Side chains at the interface of a minibinder and a DUF4268 protein

The surface this binder covered, on a DUF4268 domain-containing protein from Bacteroidota, was a largely helical patch that included the target's C-terminal tail. Leucines, a proline and a tyrosine made it hydrophobic, and acidic residues bordered it.

Target sequence: MYGKAEAAQLRQAFWTTFGQYMAPVPSAEGETINWINYRTGLKHVQLRMRTEGRRATIGLELVHPDADIRALHFEQLQALSNMLPPVPGQSWDWQPDAEENGQPMSRVQQQLDGVSPLNREDWPALISFFKPRLLALDEFWSQARYPLEDLM

Starting binder, 89 residues: MTPMETVDAINDEHQQLVAEAKTTKAKVDILGELVDKLKAHKSKHEDEFPKADLKDAIRVIFLAQVQHMGYVKLYKEENGLPPNATDLN

Modelled complex:
């Protein structure tokens, strides 16, 4: 159906559209931020929104290369799990051992199946999935960062 | 005294002060001092900790920071301050 160039253009169009949709939304701290290139402020902690095939995921990812340090980071993050706002209909999935493209990580994420940015009819579902979860993770991180920064 | 024993002693002393404190603001101030003292001690003596003790020290500091954050939130609620207020005086 789509060639590689067309698929890449359509994925980019989705993220451009989502970014425009999010642009007027302030962070939990009241700041104007780049929601598409979210910065956690910690080198080994990243917020990632991903699409692959017919699946979308969003989460905080702990990517320290030392597995012992990464496990300590995950223990600390999970100790704060009650600060992570729920999103109706789905629990956050806390994964101590995960992998993305060969990179080991720990993460907390949610997943939506059956959607693709290559199908424009799916874009409303993708936006409805990402926006409330992105806001929940940002709210969580605005508080969780304090006890985590400076410890490593 | 080992560096980790010092961590435990500082923490125990301040936890008792928190338990005796009569106001939320006093608890906030004691815990802020606790966090500062523990971070300074860890920073100064980091190379003197066995690896397992260093992880335990990090856990103690983390829990003190969480406790401090909780009392800061409570103080803001008691005084009608916005959740993002940075000045508690």
């Amino acid at each position: 159906m789509y060639g590689k160039a067309e698929a890449a253009q359509l994925r980019q169009a989705f993220w451009t559209t989502f970014g425009q949709y999010m642009a007027p939304v302030p962070s939990a701290e009241g700041e104007t931020i780049n929601w598409i290139n979210y910065r956690t402020g910690l080198k080994h902690v990243q917020l990632r929104m991903r699409t692959e095939g017919r699946r979308a995921t969003i989460g905080l990812e702990l990517v320290h290369p030392d597995a012992d340090i990464r496990a300590l980071h995950f223990e600390q993050l999970q100790a704060l799990s009650n600060m992570l706002p729920p999103v109706p209909g789905q629990s956050w999935d806390w994964q101590p051992d995960a992998e993305e493209n060969g990179q080991p990580m720990s993460r907390v994420q949610q997943q939506l199946d059956g959607v693709s940015p290559l199908n424009r009819e799916d874009w409303p579902a993708l936006i409805s999935f990402f926006k409330p979860r992105l806001l929940a993770l940002d709210e969580f991180w605005s508080q969780a960062r304090y006890p985590l920064e400076d410890l490593m | 005294m080992t560096p980790m024993e010092t961590v435990d002693a500082i923490n125990d002393e301040h936890q008792q002060l928190v338990a005796e404190a009569k106001t939320t603001k006093a608890k906030v101030d004691i815990l802020g001092e606790l966090v500062d003292k523990l971070k300074a001690h860890k920073s100064k003596h980091e190379d003197e900790f066995p690896k397992a003790d260093l992880k335990d020290a990090i856990r103690v500091i983390f829990l003190a920071q969480v406790q401090h954050m909780g009392y800061v939130k409570l103080y803001k609620e008691e005084n009608g301050l916005p959740p993002n207020a940075t000045d508690l005086n």

Binder helix 3 supplied most of the starting interface, while K39 on helix 2 paired with target D150. All structures and binding outcomes here were computed, and none was measured. Each trial made one mutation in the best design so far, called the reference.

1. The predicted outcome of Q65A for target engagement was an improvement. The helix 3 glutamine had hydrogen-bonded to the backbone of target Y146. Alanine gave up that bond but stayed against Y146 and P147, and binder H68 gained packing against Y146. A small side chain may have let the helix sit more comfortably. This variant became the reference.

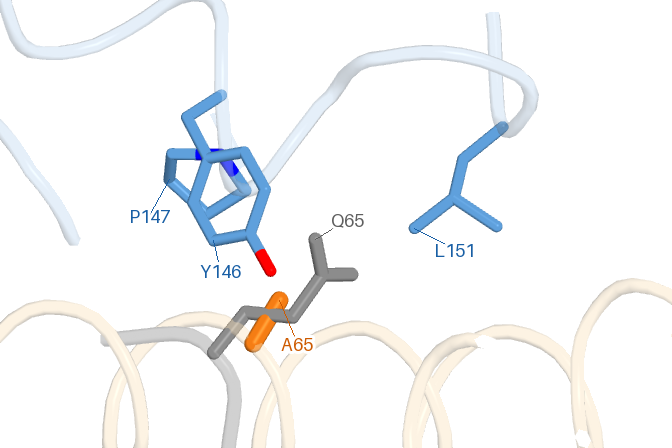
Q65A beside target Y146 and P147, with the old side chain gray, the new one orange and target residues blue. Throughout, dashed lines are the polar contacts of just the one model drawn; the description keeps to bonds found in a majority of the models.

2. Upon F62W, the complex was predicted to form about as readily, so the reference stayed. Both rings lay against target Q76, A79, L80 and P147, with tryptophan trading L148 for L151. Salt bridges from binder K55 and R59 were lost, but this mostly hydrophobic site apparently accepted either aromatic.

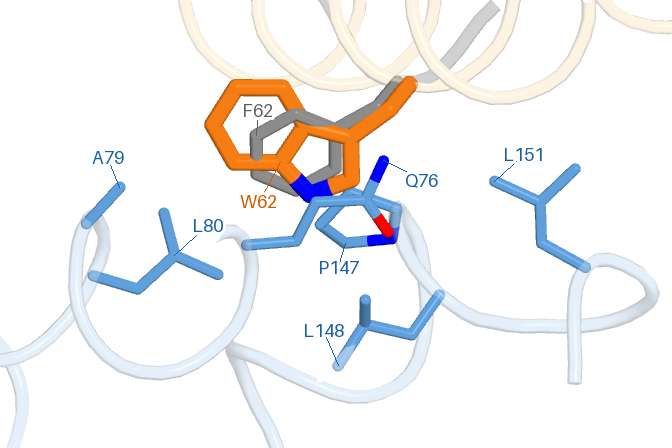
F62W among target Q76, A79, L80, P147, L148 and L151.

3. In the model, I61W seemed to hurt binding badly. Isoleucine had rested on target L151, whereas tryptophan only grazed D150, and binder K55 lost its salt bridge to target D68. The bulky ring probably could not fit where isoleucine had.

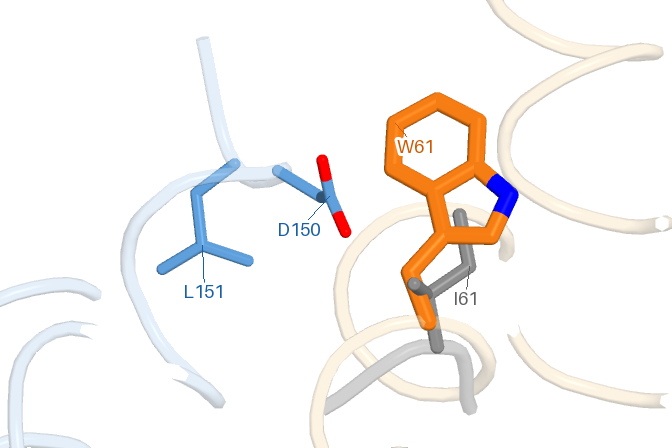
I61W near target D150 and L151.

4. The predicted outcome of F62K was a large loss of engagement. The variant could not be placed reliably on the target, leaving its contacts unknown. A likely cause was the cost of burying a charge where phenylalanine had met target L80, P147 and L148.

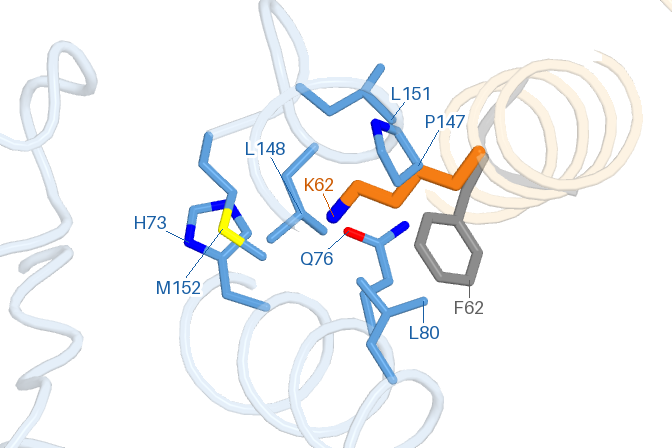
F62K laid onto the reference's pose, near target Q76, L80, P147 and L148.

5. Upon F62I, the modelled complex formed less readily. Isoleucine kept target Q76 and picked up L151, but no longer reached A79, L80, P147 or L148. Being hydrophobic was apparently not enough here without the breadth of an aromatic ring.

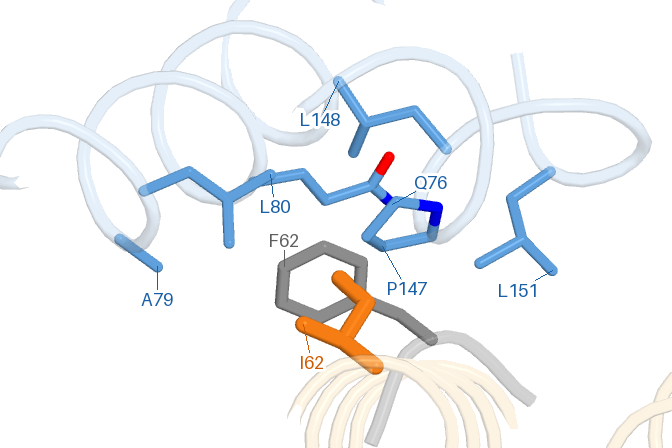
F62I with target Q76, A79, L80, P147, L148 and L151.

6. A65M seemed to hurt predicted binding. Methionine touched target Y146 and P147 just as alanine had, while binder H68 lost its packing against Y146 and binder M69 gained some. The longer side chain found no new partner and may have crowded its neighbours.

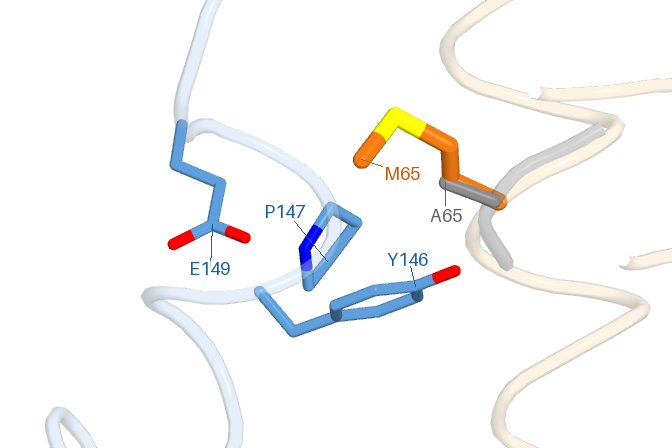
A65M beside target Y146, P147 and E149.

7. For I58F, the computed outcome was a loss of engagement. Phenylalanine retained isoleucine's contacts with target L72 and L151 and added D150, but the salt bridge between binder K55 and target D68 disappeared. Accommodating the rigid ring may have disturbed this stretch of helix 3.

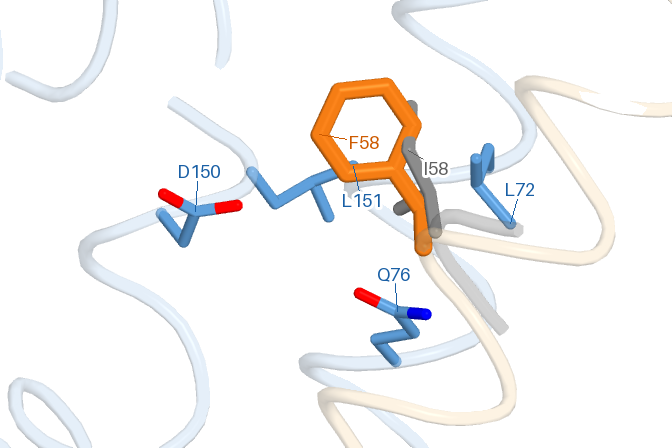
I58F near target L72, D150 and L151.

8. Upon I58Y, the complex was expected to form less readily. Tyrosine met the same target residues as isoleucine, L72 and L151, so the contacts did not explain the loss. Together with I58F, it suggested that an aromatic ring was a poorer shape for this position.

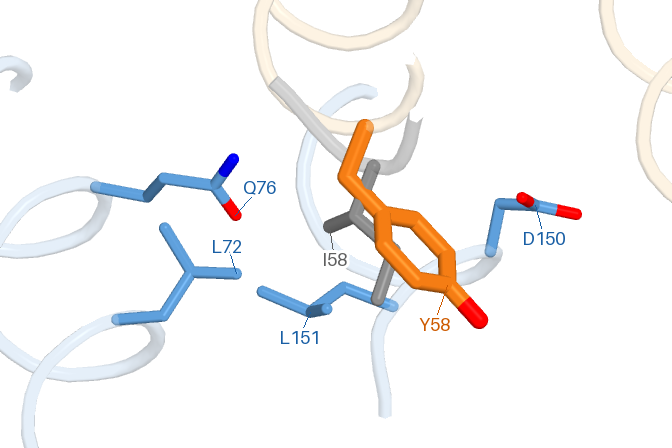
I58Y near target L72 and L151.

9. A65F seemed to hurt modelled binding severely. The ring still lay against target Y146 and P147, but binder V66 came away from P147, and binder H68 lost both its hydrogen bond and its packing with Y146. Phenylalanine probably acted as a wedge between the helix and the target.

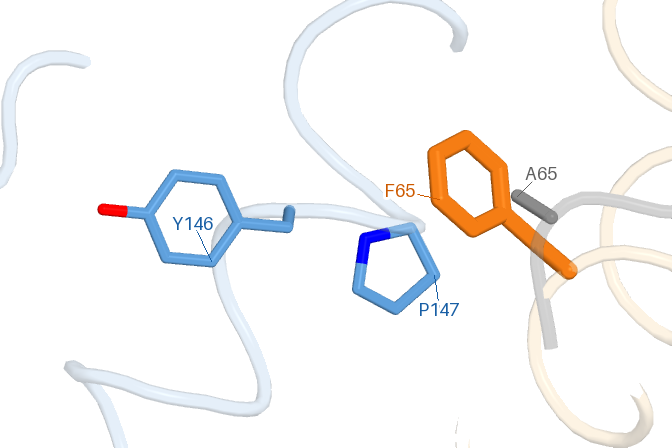
A65F beside target Y146 and P147.

10. The outcome of M69P was a large loss in predicted engagement. Methionine had reached target M83 and P147, while proline touched only Y146. Proline also lacks the backbone amide hydrogen that helices rely on, so it may have distorted helix 3.

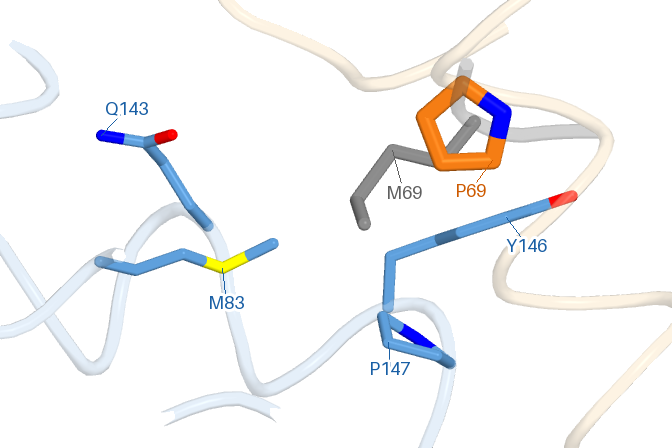
M69P with target M83, Q143, Y146 and P147.

11. Upon K39R, the complex was predicted to form more readily. Lysine had made a salt bridge to target D150 and a hydrogen bond to the backbone of E149. Arginine bridged to both acidic side chains and hydrogen-bonded to the backbone of target Y146. Its broad guanidinium group can serve several partners at once, which plausibly explained the gain. The new reference carried Q65A and K39R.

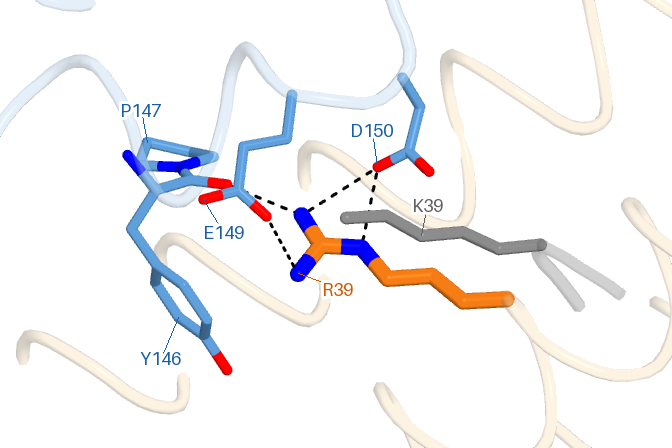
K39R beside target Y146, E149 and D150.

12. In the model, R39M seemed to weaken binding greatly. Methionine stayed against target D150 but could make neither the salt bridges nor the hydrogen bond to Y146. New contacts between binder helix 3 and target L151 did not compensate, suggesting that this acidic edge called for charge and hydrogen-bond donors.

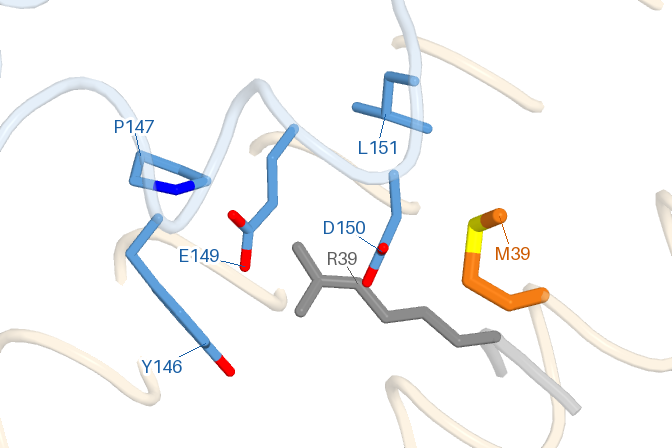
R39M near target Y146, E149, D150 and L151.

13. The computed outcome of M69F was a loss of engagement. In this reference, methionine lay across target M83, Q143, Y146 and P147, of which phenylalanine kept only M83 and Q143. A flexible chain probably followed this uneven surface better than a flat ring.

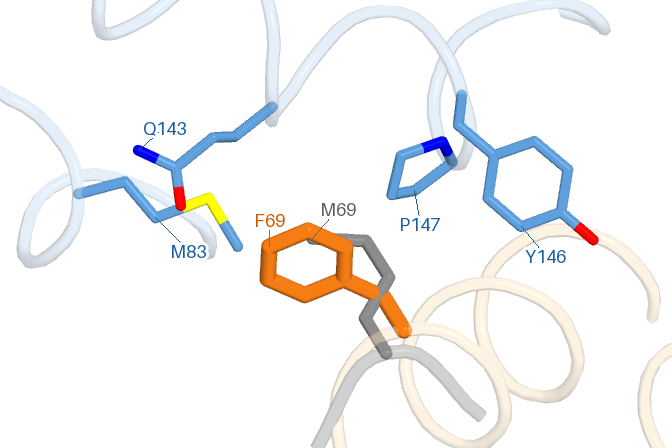
M69F among target M83, Q143, Y146 and P147.

14. Upon A65M, now alongside R39, the modelled complex formed far less readily. Position 65 again kept target Y146 and P147, but binder R39 lost its hydrogen bond to Y146, and binder I58 parted from target D150 and M152. Extra bulk here appeared to unsettle distant parts of the interface.

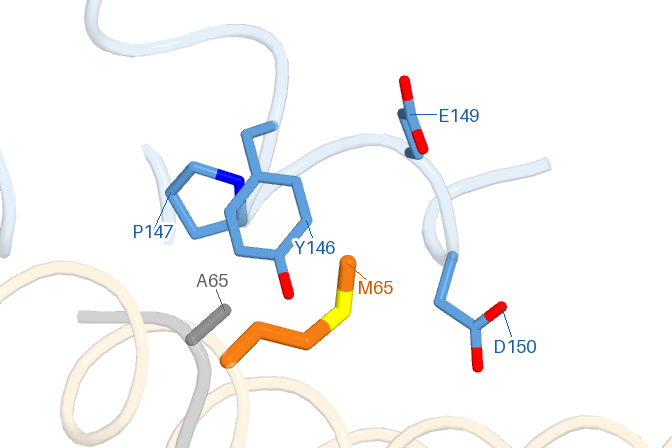
A65M with target Y146, P147, E149 and D150.

15. V35M seemed to hurt predicted binding sharply. Valine, on helix 2, had only brushed target Y146. Methionine made fuller contact, but binder R39 lost its bond to that residue's backbone, and binder I58 lost target D150 and M152. Filling this space may have displaced more useful interactions.

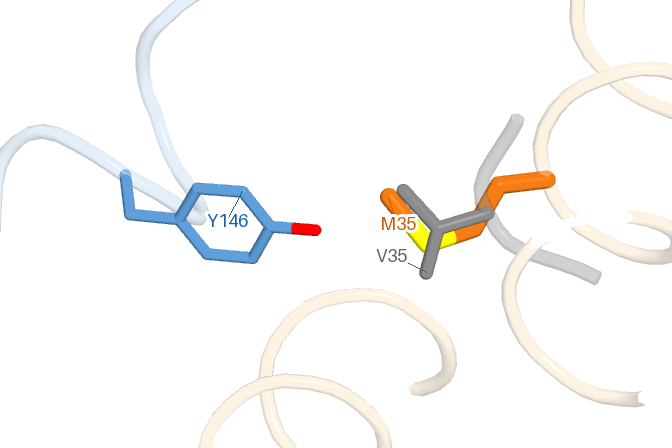
V35M beside target Y146.

16. The predicted outcome of I58Y, repeated in the reference carrying R39, was a loss of engagement. Tyrosine kept isoleucine's contacts with target L72 and D150 but not M152, and binder R59 lost its salt bridge to target E75. Again, a ring seemed to fit less well than a compact, branched chain.

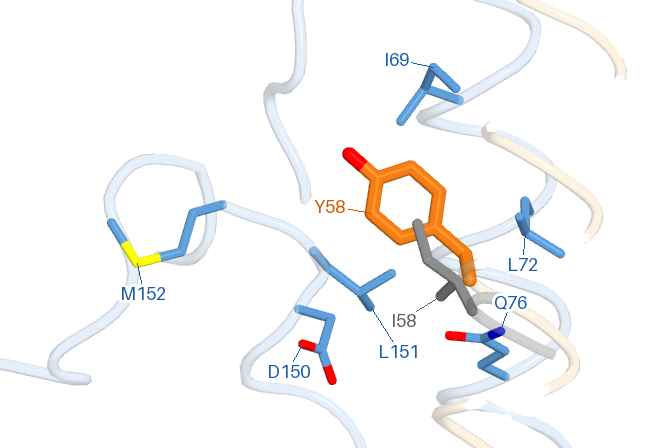
I58Y among target L72, D150, L151 and M152.

The best design was that of trial 11, combining Q65A and K39R. It was predicted to bind far better than the start, and its interface was modelled with confidence.

Final sequence: MTPMETVDAINDEHQQLVAEAKTTKAKVDILGELVDKLRAHKSKHEDEFPKADLKDAIRVIFLAAVQHMGYVKLYKEENGLPPNATDLN

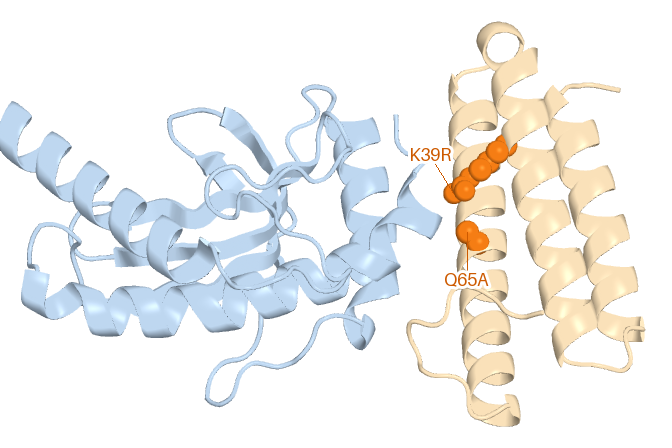
The final complex, with the target pale blue, the binder pale orange and the side chains from K39R and Q65A as orange spheres.

For this target, the predictions favored a closely fitted hydrophobic helix flanked by positive charges. At the center, binder position 62 needed an aromatic ring, phenylalanine or tryptophan, against target A79, L80 and P147. Isoleucine did best among the residues tried at binder positions 58 and 61, small alanine at 65 facing target Y146 and P147, and flexible methionine at 69 reaching target M83.

At the edge, the predictions favored arginine at binder position 39 for target E149 and D150. Binder K51, K55 and R59 paired with target D66, D68 and E75, and binder H68 hydrogen-bonded to target Y146, though none of these binder residues was mutated. The changes to avoid were added bulk at 35, 58, 61 or 65, a charged or smaller aliphatic side chain at 62, proline or phenylalanine at 69, and loss of the positive charge at 39.